# Sequence changes in a minibinder against a YceI family protein

The target was a YceI family protein from the bacterium *Pareuzebyella sediminis*; the sequence used may be one domain of it. YceI-like proteins typically fold into a barrel of strands, and some are known to bind lipids.

Target sequence: MEKLTTIFLTSVTGLLMTFNVAVAQNNNIQTHISYQVNMGPVYPINGDNYQIMGKVTFNDETNALEDISFDVPLNSFNGQNAGYLAWVANSWNNPNMEFTSNSIMDKGDGKLIIKGDLKLRRRFSSIKINMERRDIDNKIVLEGDFTLNTNDFFIVPPSNTLVPTWIPFRLTLVFDKPSKNDKQISLY

The site combined several surfaces. Strand residues M39, Y43 and I45 and loop residues P41, V42, P158 and L162 were largely greasy. Helical residues Y84, W87 and W92 added aromatic rings, while N81, N90, N93 and R121 offered polar or charged partners.

The binder was an 87-residue minibinder whose two long helices, joined by a loop, both faced the target.

Starting binder sequence: SLSPEEREELKRAQLAALRALLKLHQEAARDFKAEERSFERRMARGEAEDNSPEYRQLGRDFFRSVHRSAREDIRALRRLIREVEAL

Predicted structure:
């Protein structure tokens, strides 16, 4: 009986997740950033942010991305317990998490390795973002992830046993392919 | 198919797992209450890096959200335990 209940709940959950992803892809793919961690064994922190802004530099002669930067307003995370990052990073005095690339390596098959500096709480840390590029119609969609280590930014969590020091982020950047005369593209 | 004895054993195992999970939620909720008290003491004593009312409010909003989540989860687990007990 437990196996049947587990199979049913897992199947319904998987179906709902698949259905939601398919619906989102059919209508709009948006620039956004999200994170999820658990506090202790059971309490999630989920934050979604659609107010991320940024720019890419695109070379239409080589079809290559040359530079990426973005700013994440910390007070714009929404979700369950989503105020965590804004609080521990002190968004009152440090309103944005900021990233600036310093190299972009094309690994082929749409895979990119983007190295750059992440700024949070007036501190900098070098990070690597693994991204996948998909060209869809007149748009370029970059999807990737990175991990923020709170120790790099001198963030002291409320409890070392309740909140992990590493925060995984999912990132989606969307922009239109430029016309011949445009080099700088704002994310949308 | 399960015998009556096998069904009763499964029910006991499910209840043990649910009660263990409830205990974990209750312990985490108590720990966050203690963390909130520690945060408020530091703010009251001026011992934080930022003692502004705005920074204090960021922390208060976070703890309010966590406590709401904890109450909801504990309530849901207690209901589920009662439902399984009634089977």
């Amino acid at each position: 009986m437990e196996k049947l209940t587990t199979i049913f709940l897992t199947s319904v959950t998987g179906l709902l997740m698949t259905f939601n992803v398919a619906v989102a892809q059919n209508n709009n793919i948006q620039t956004h950033i999200s994170y999820q961690v658990n506090m202790g064994p059971v309490y999630p922190i989920n934050g979604d942010n659609y107010q991320i802004m940024g720019k890419v530099t695109f070379n239409d002669e080589t079809n290559a991305l040359e530079d990426i930067s973005f700013d994440v307003p910390l007070n714009s995370f929404n979700g369950q317990n989503a105020g965590y990052l804004a609080w521990v990073a002190n968004s009152w005095n440090n309103p944005n998490m900021e990233f600036t690339s310093n190299s972009i390596m094309d690994k082929g098959d749409g895979k990119l390795i983007i190295k750059g500096d992440l700024k949070l709480r007036r501190r900098f840390s070098s990070i690597k973002i693994n991204m996948e590029r998909r060209d869809i119609d007149n748009k370029i969609v970059l999807e990737g992830d990175f991990t923020l280590n709170t120790n790099d930014f001198f963030i002291v969590p409320p409890s070392n046993t309740l909140v992990p020091t590493w925060i995984p982020f999912r990132l989606t950047l969307v922009f239109d392919k430029p016309s011949k005369n445009d080099k700088q593209i704002s994310l949308y | 198919s399960l015998s009556p004895e096998e069904r009763e054993e499964l029910k006991r195992a499910q209840l043990a797992a649910l009660r263990a999970l409830l205990k974990l939620h209750q312990e985490a909720a108590r720990d966050f209450k203690a963390e909130e008290r520690s945060f408020e003491r530091r703010m009251a004593r001026g011992e934080a890096e930022d003692n502004s009312p705005e920074y204090r409010q960021l922390g208060r909003d976070f703890f309010r959200s966590v406590h709401r989540s904890a109450r909801e989860d504990i309530r849901a687990l207690r209901r589920l335990i009662r439902e399984v007990e009634a089977l």

In the starting model, helix 1 of the binder set H25, A28 and F32 against the target's Y43. The loop placed E49 in a salt bridge with R121 and D50 in hydrogen bonds with N90 and N93. Helix 2 laid Y55, L58, F62 and F63 against W87.

All structures and binding effects described here were computed, and none was measured in an experiment. Each mutant was compared with the template, meaning the best design up to that point.

## 1. E54Q

Against the target, the E54Q form was predicted to perform better than the template, here the starting design. Position 54 opens helix 2 of the binder, and both the old glutamate and the new glutamine lay against the target's W92. The swap removed a negative charge while keeping a similar size, which may have suited the aromatic ring. E54Q was carried forward.

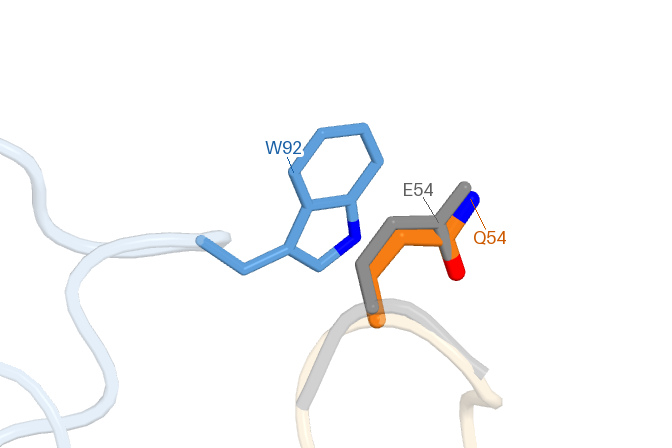
Close-up of E54Q, with the old side chain in gray, the new one in orange and the target's W92 in blue. Only one of the repeated predictions is pictured each time, with dashes for its possible hydrogen bonds; the description keeps to bonds found in a majority of the models.

## 2. D31A and S69T

With D31A and S69T together, binding was predicted to come out about equal to the template's. On helix 1, residue 31 touched the target's L162 both before and after the swap. On helix 2, S69 had hydrogen-bonded to Q80 and N81; T69 lost both bonds and leaned on Y43 instead. The binder's D50 also lost its bond to N93. Polar losses and greasy gains may have offset each other. The template was unchanged.

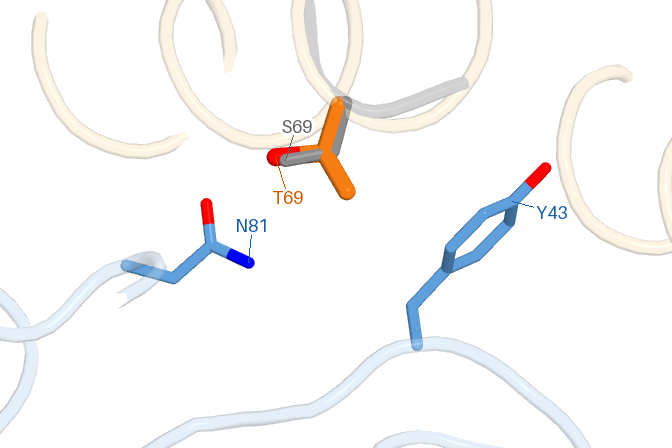
Close-up of S69T, with the target's Y43 and N81.

## 3. E35M

E35M, within the binding region of helix 1, had a neutral predicted influence on binding. E35 had lain against the target's P158 and S159, and M35 kept both and added L162. Methionine is the greasier side chain and suits such neighbors, but contacts were lost elsewhere, including the hydrogen bond from the binder's H25 backbone to Y43. That may be why no net gain appeared. The template stayed as it was.

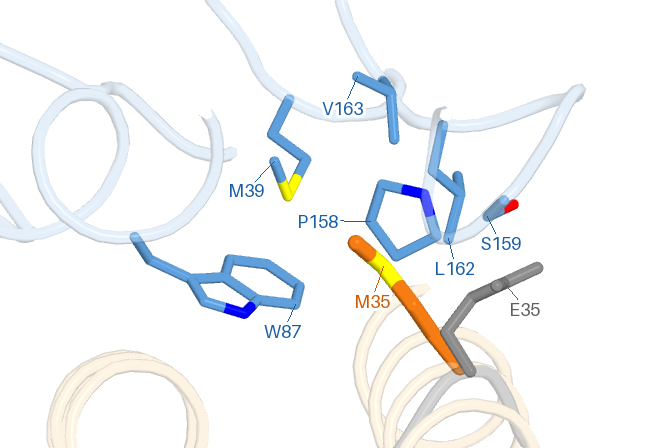
Close-up of E35M, with the target's M39, W87, P158, S159, L162 and V163.

## 4. D31A, F32I, E35M and Q54E

Taken together, D31A, F32I, E35M and Q54E amounted to a predicted upgrade to binding. Three swaps sat on helix 1. A31 stayed on the target's L162; I32 gave up F32's contacts with L162 and V163 but kept M39 and met Y43; M35 touched M39, P158, S159 and L162. On helix 2, Q54E restored the original glutamate, still against W92. A less charged, greasier helix 1 may have suited this patch, though the mutant could not show which swap mattered. All four were carried forward.

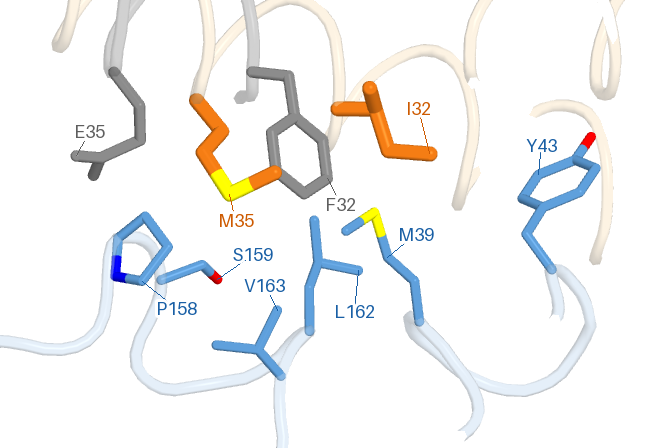
Close-up of E35M and F32I, with the target's M39, Y43, P158, S159, L162 and V163.

## 5. A70M and D73I

The variant carrying A70M and D73I was predicted to lose affinity by a wide margin. Both positions lie toward the end of helix 2, where A70 and D73 had each touched the target's Y43. M70 still did, but I73 moved to F19, and the binder's H25 lost its contacts with Y43, including the backbone hydrogen bond. The larger side chains may have crowded this edge; the two swaps were not separated. The template stood.

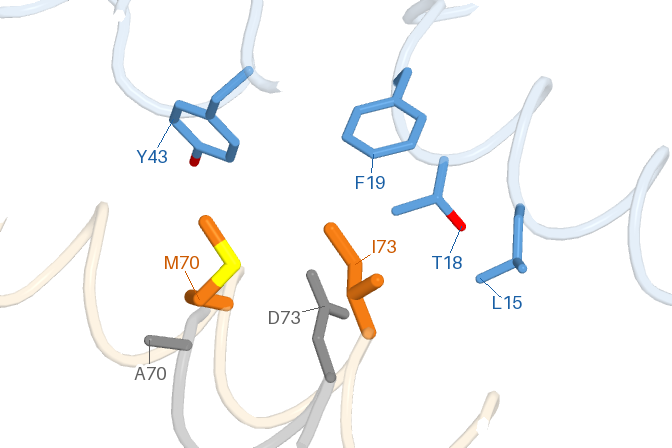
Close-up of D73I and A70M, with the target's L15, T18, F19 and Y43.

## 6. D50S

The D50S form of the binder was predicted to grip the target far less tightly. D50, in the loop between the helices, had hydrogen-bonded to the target's N90 and N93. S50 only grazed those two asparagines and formed neither bond. Serine is polar too, but shorter and uncharged, so it may simply not have reached. The swap was not kept.

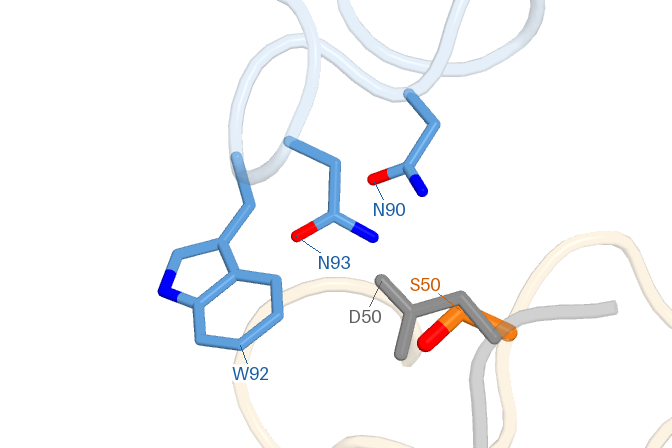
Close-up of D50S, with the target's N90, W92 and N93.

## 7. D50A and E83Y

Against the target, the form with D50A and E83Y was predicted to perform far worse than the template. A50 had no polar group to offer N90 or N93 and made no lasting contact with the target. Residue 83, near the end of helix 2, touched nothing on the target before or after. The binder's Y55 also lost its hydrogen bond to W87. The missing polar group at position 50 is the likelier cause, in line with D50S, but E83Y was not tested alone. The template remained.

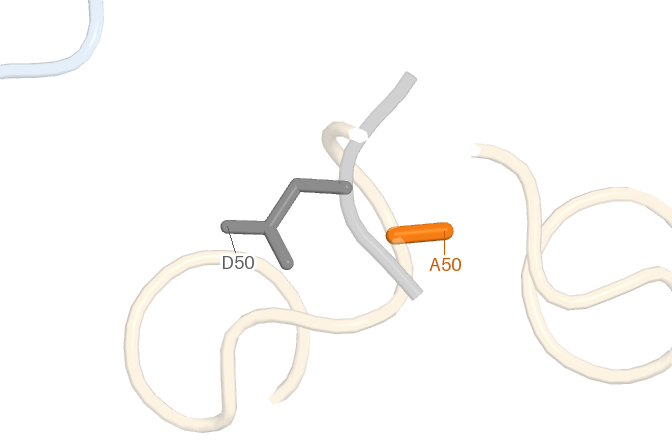
Close-up of D50A, with no target residue close enough to be drawn.

## 8. G59M

With G59M, binding was predicted to come out far weaker than for the template. G59, on helix 2, had made only slight contact with the target's W87, whereas M59 lay firmly against it. Other contacts appeared as well, including a hydrogen bond from the binder's R42 side chain to the backbone of P157. The contact list therefore does not explain the loss; a long side chain may have been too bulky where glycine had sat. The glycine was retained.

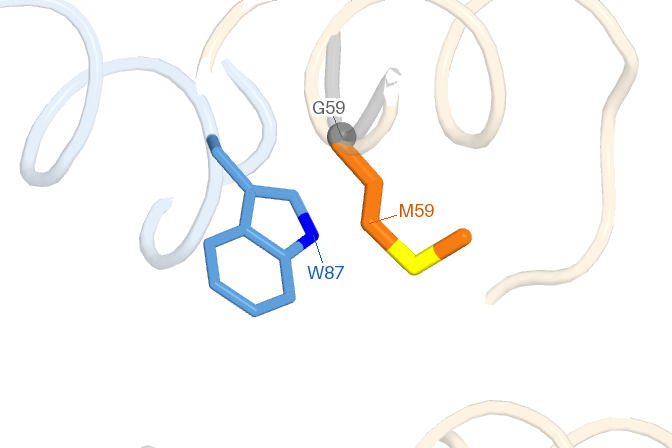
Close-up of G59M, with the target's W87.

## 9. I32M, L58T, S65Q and L80V

The set I32M, L58T, S65Q and L80V, partly within the binding region, was predicted to disfavor binding strongly. In the template, I32 touched the target's M39 and Y43, L58 touched W87 and N90, S65 hydrogen-bonded to N81, and L80 touched nothing. The mutant's placement on the target was too uncertain for its new contacts to be read. Losing leucine's greasy bulk at position 58 may have contributed, but no single swap can be blamed. None was adopted.

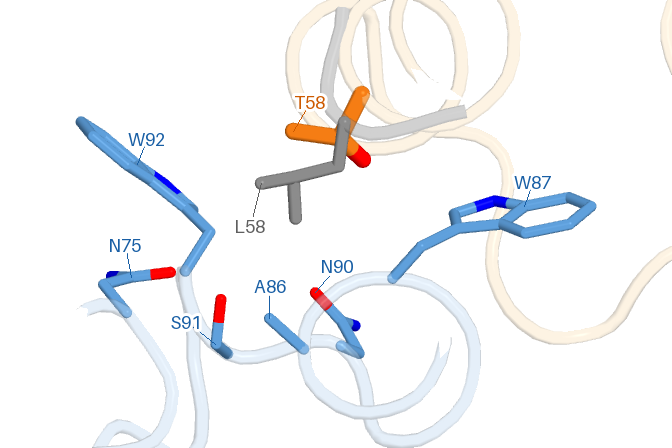
Close-up of L58T, with the target's N75, A86, W87, N90, S91 and W92.

## 10. F62M and E83Q

F62M and E83Q together amounted to a large predicted downgrade to binding. F62, on helix 2, had sat among the target's M39, I45, N81, Y84 and W87. M62 kept M39, Y84 and W87 but lost I45 and N81. Residue 83 again had no target contact in either form. Methionine lacks an aromatic ring, which may have mattered beside Y84 and W87, though the swaps came as a pair. The template was kept.

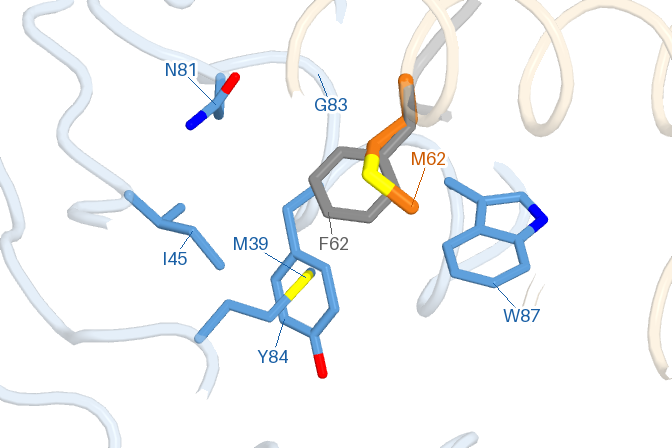
Close-up of F62M, with the target's M39, I45, N81, G83, Y84 and W87.

## 11. A17D, L24M, A29Q and E54T

The variant with A17D, L24M, A29Q and E54T was predicted to lose a great deal of affinity. On helix 1, D17 touched nothing on the target, M24 made firmer contact with P41 and V42 than L24 had, and Q29 stayed at the fringe of Y43. On helix 2, T54 still met W92. Meanwhile the unedited D50 lost its hydrogen bonds to N90 and N93, which may account for part of the drop. The swaps cannot be ranked, and none was carried on.

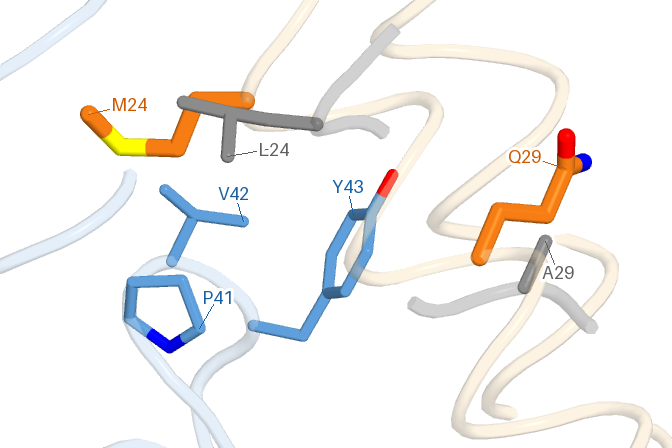
Close-up of L24M and A29Q, with the target's P41, V42 and Y43.

## 12. A17M

The A17M form of the binder was predicted to grip the target just as tightly as the template. A17, on helix 1, had no target contact, while M17 reached the target's F8. One added greasy contact away from the main site may have been too little to matter. The alanine stayed.

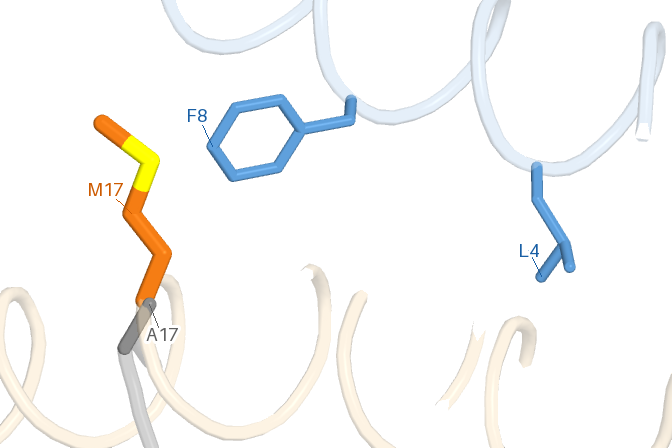
Close-up of A17M, with the target's L4 and F8.

## 13. R30A and E54G

Against the target, the form with R30A and E54G was predicted to perform on a par with the template. Residue 30, on helix 1, touched nothing on the target in either form. G54, having no side chain, made only marginal contact with W92. The binder's D50 lost its bond to N93 but gained a salt bridge with R121, which may have compensated. Neither swap was kept.

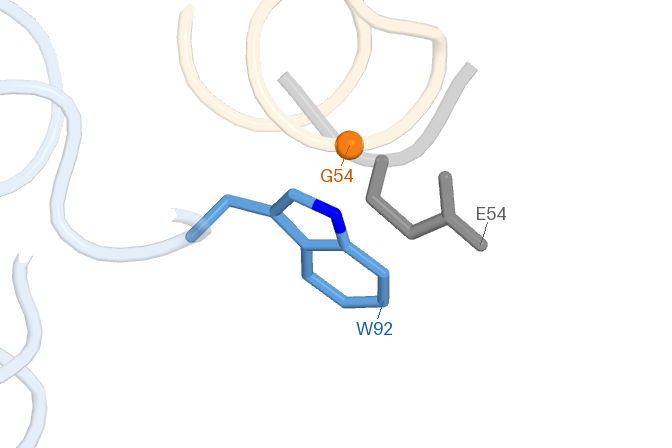
Close-up of E54G, with the target's W92.

## 14. L58D

With L58D, binding was predicted to come out weaker than for the template. L58, on helix 2, had lain against the target's W87 and N90; D58 kept W87 and lost N90. A charged side chain is a poor partner for a tryptophan ring, which may explain the drop. It came despite a new salt bridge between the binder's D50 and R121. The leucine was retained.

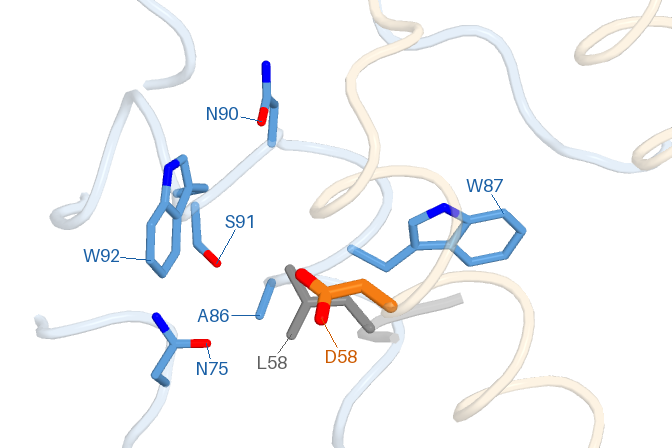
Close-up of L58D, with the target's N75, A86, W87, N90, S91 and W92.

## 15. I32W

I32W, within the binding region of helix 1, was predicted to disfavor binding. W32 kept I32's contacts with the target's M39 and Y43 and added P158 and V163. In exchange, the neighboring A31 lost L162 and M35 lost M39. The large ring system may have displaced its neighbors. The isoleucine stayed.

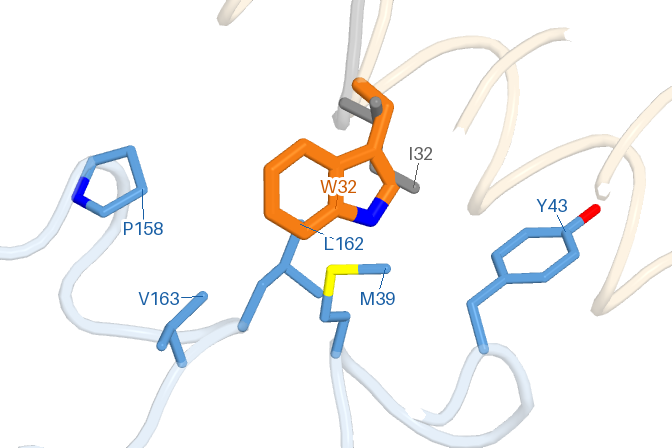
Close-up of I32W, with the target's M39, Y43, P158, L162 and V163.

## 16. F39W

F39W was, by prediction, a neutral edit for binding. Position 39 sits toward the end of helix 1, and both the phenylalanine and the tryptophan lay against the target's W87. One aromatic side chain replaced another, which plausibly explains the even result. The template was unchanged.

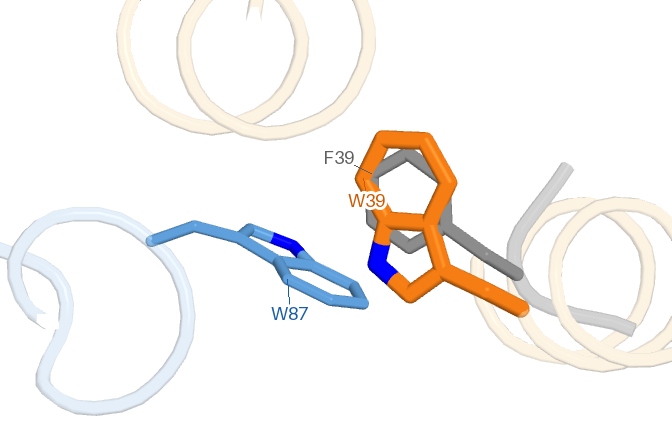
Close-up of F39W, with the target's W87.

## 17. A28T and V66I

The variant with A28T and V66I was predicted to gain affinity. On helix 1, A28 had touched only the target's Y43, while T28 also reached P41 and V42. On helix 2, V66 had touched N81; I66 added M39 and Y43 and kept the backbone hydrogen bond to N81. Slightly larger side chains may have filled this greasy patch better, though the swaps were not separated. Both were carried forward.

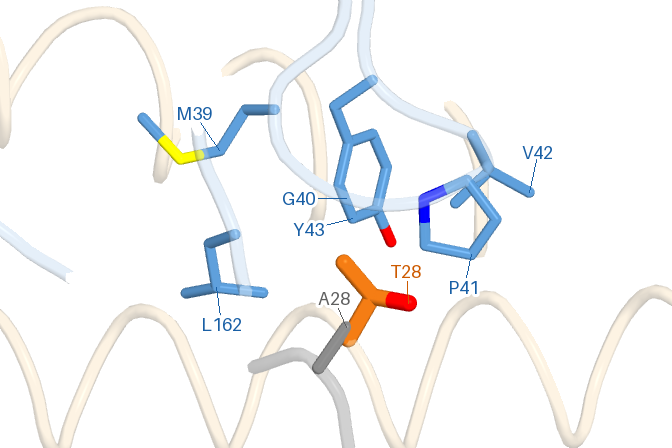
Close-up of A28T, with the target's M39, G40, P41, V42, Y43 and L162.

## 18. A31G, F62L, F63L and L77Y

The form with A31G, F62L, F63L and L77Y was predicted to grip the target far less tightly. G31 nearly lost L162, L62 gave up M39 and I45, L63 stayed on W87, and Y77, like L77, touched nothing on the target. The whole binder shifted, and its H25 came away from Y43. Losing two aromatic rings may have loosened helix 2, but the four swaps cannot be told apart. The template was not replaced.

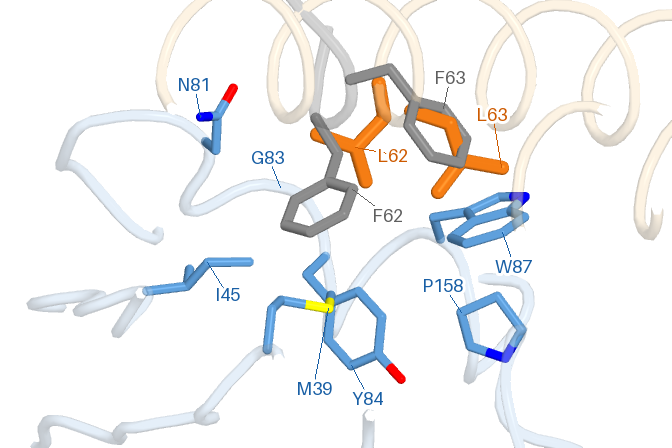
Close-up of F62L and F63L, with the target's M39, I45, N81, G83, Y84, W87 and P158.

## The final design

The best design was therefore the mutant from section 17. It differed from the start by A28T, D31A, F32I, E35M and V66I, with E54 back to its original glutamate, and was predicted to bind far better than the starting design.

Final binder sequence: SLSPEEREELKRAQLAALRALLKLHQETARAIKAMERSFERRMARGEAEDNSPEYRQLGRDFFRSIHRSAREDIRALRRLIREVEAL

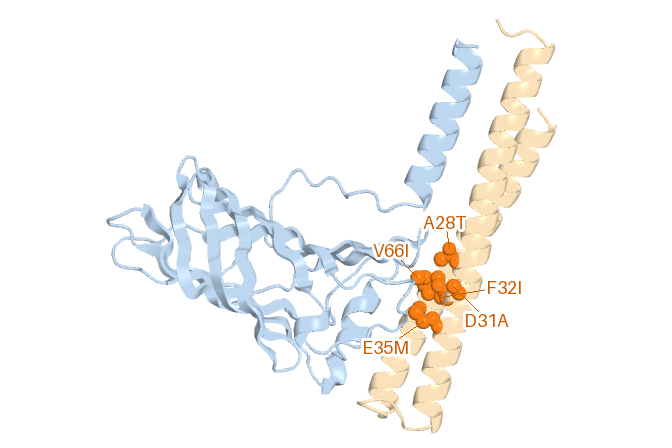
The whole final complex, with the target in pale blue, the binder in pale orange and the side chains that differ from the start as orange spheres.

## What this target wants from a binder

The predictions favor an acidic residue at binder position 50, facing the target's N90 and N93. Serine there cost a great deal, as did alanine in a paired mutant.

Around W87, they favor greasy and aromatic side chains on helix 2. Leucine at 58 outdid aspartate, and phenylalanine at 62 appears valuable, though its replacements always came with other swaps. Position 59 is best left as glycine, given the cost of methionine. Position 39 accepted either phenylalanine or tryptophan.

Against M39, Y43, P41, V42 and L162, the predictions favor uncharged side chains of moderate size: T28, A31, I32, M35 and I66. These rose in groups, so their separate shares are unknown; E35M alone was neutral, and tryptophan at 32 was too much. Bulk at 70 and 73 is best avoided, with the doubt that those swaps were tested only together.

Position 54, beside W92, was tolerant: glutamine helped in the starting design, yet glutamate served in the final one, and glycine, paired with R30A, came out even. Contact count alone was a poor guide, since G59M and I32W both gained contacts and were still predicted to bind less well.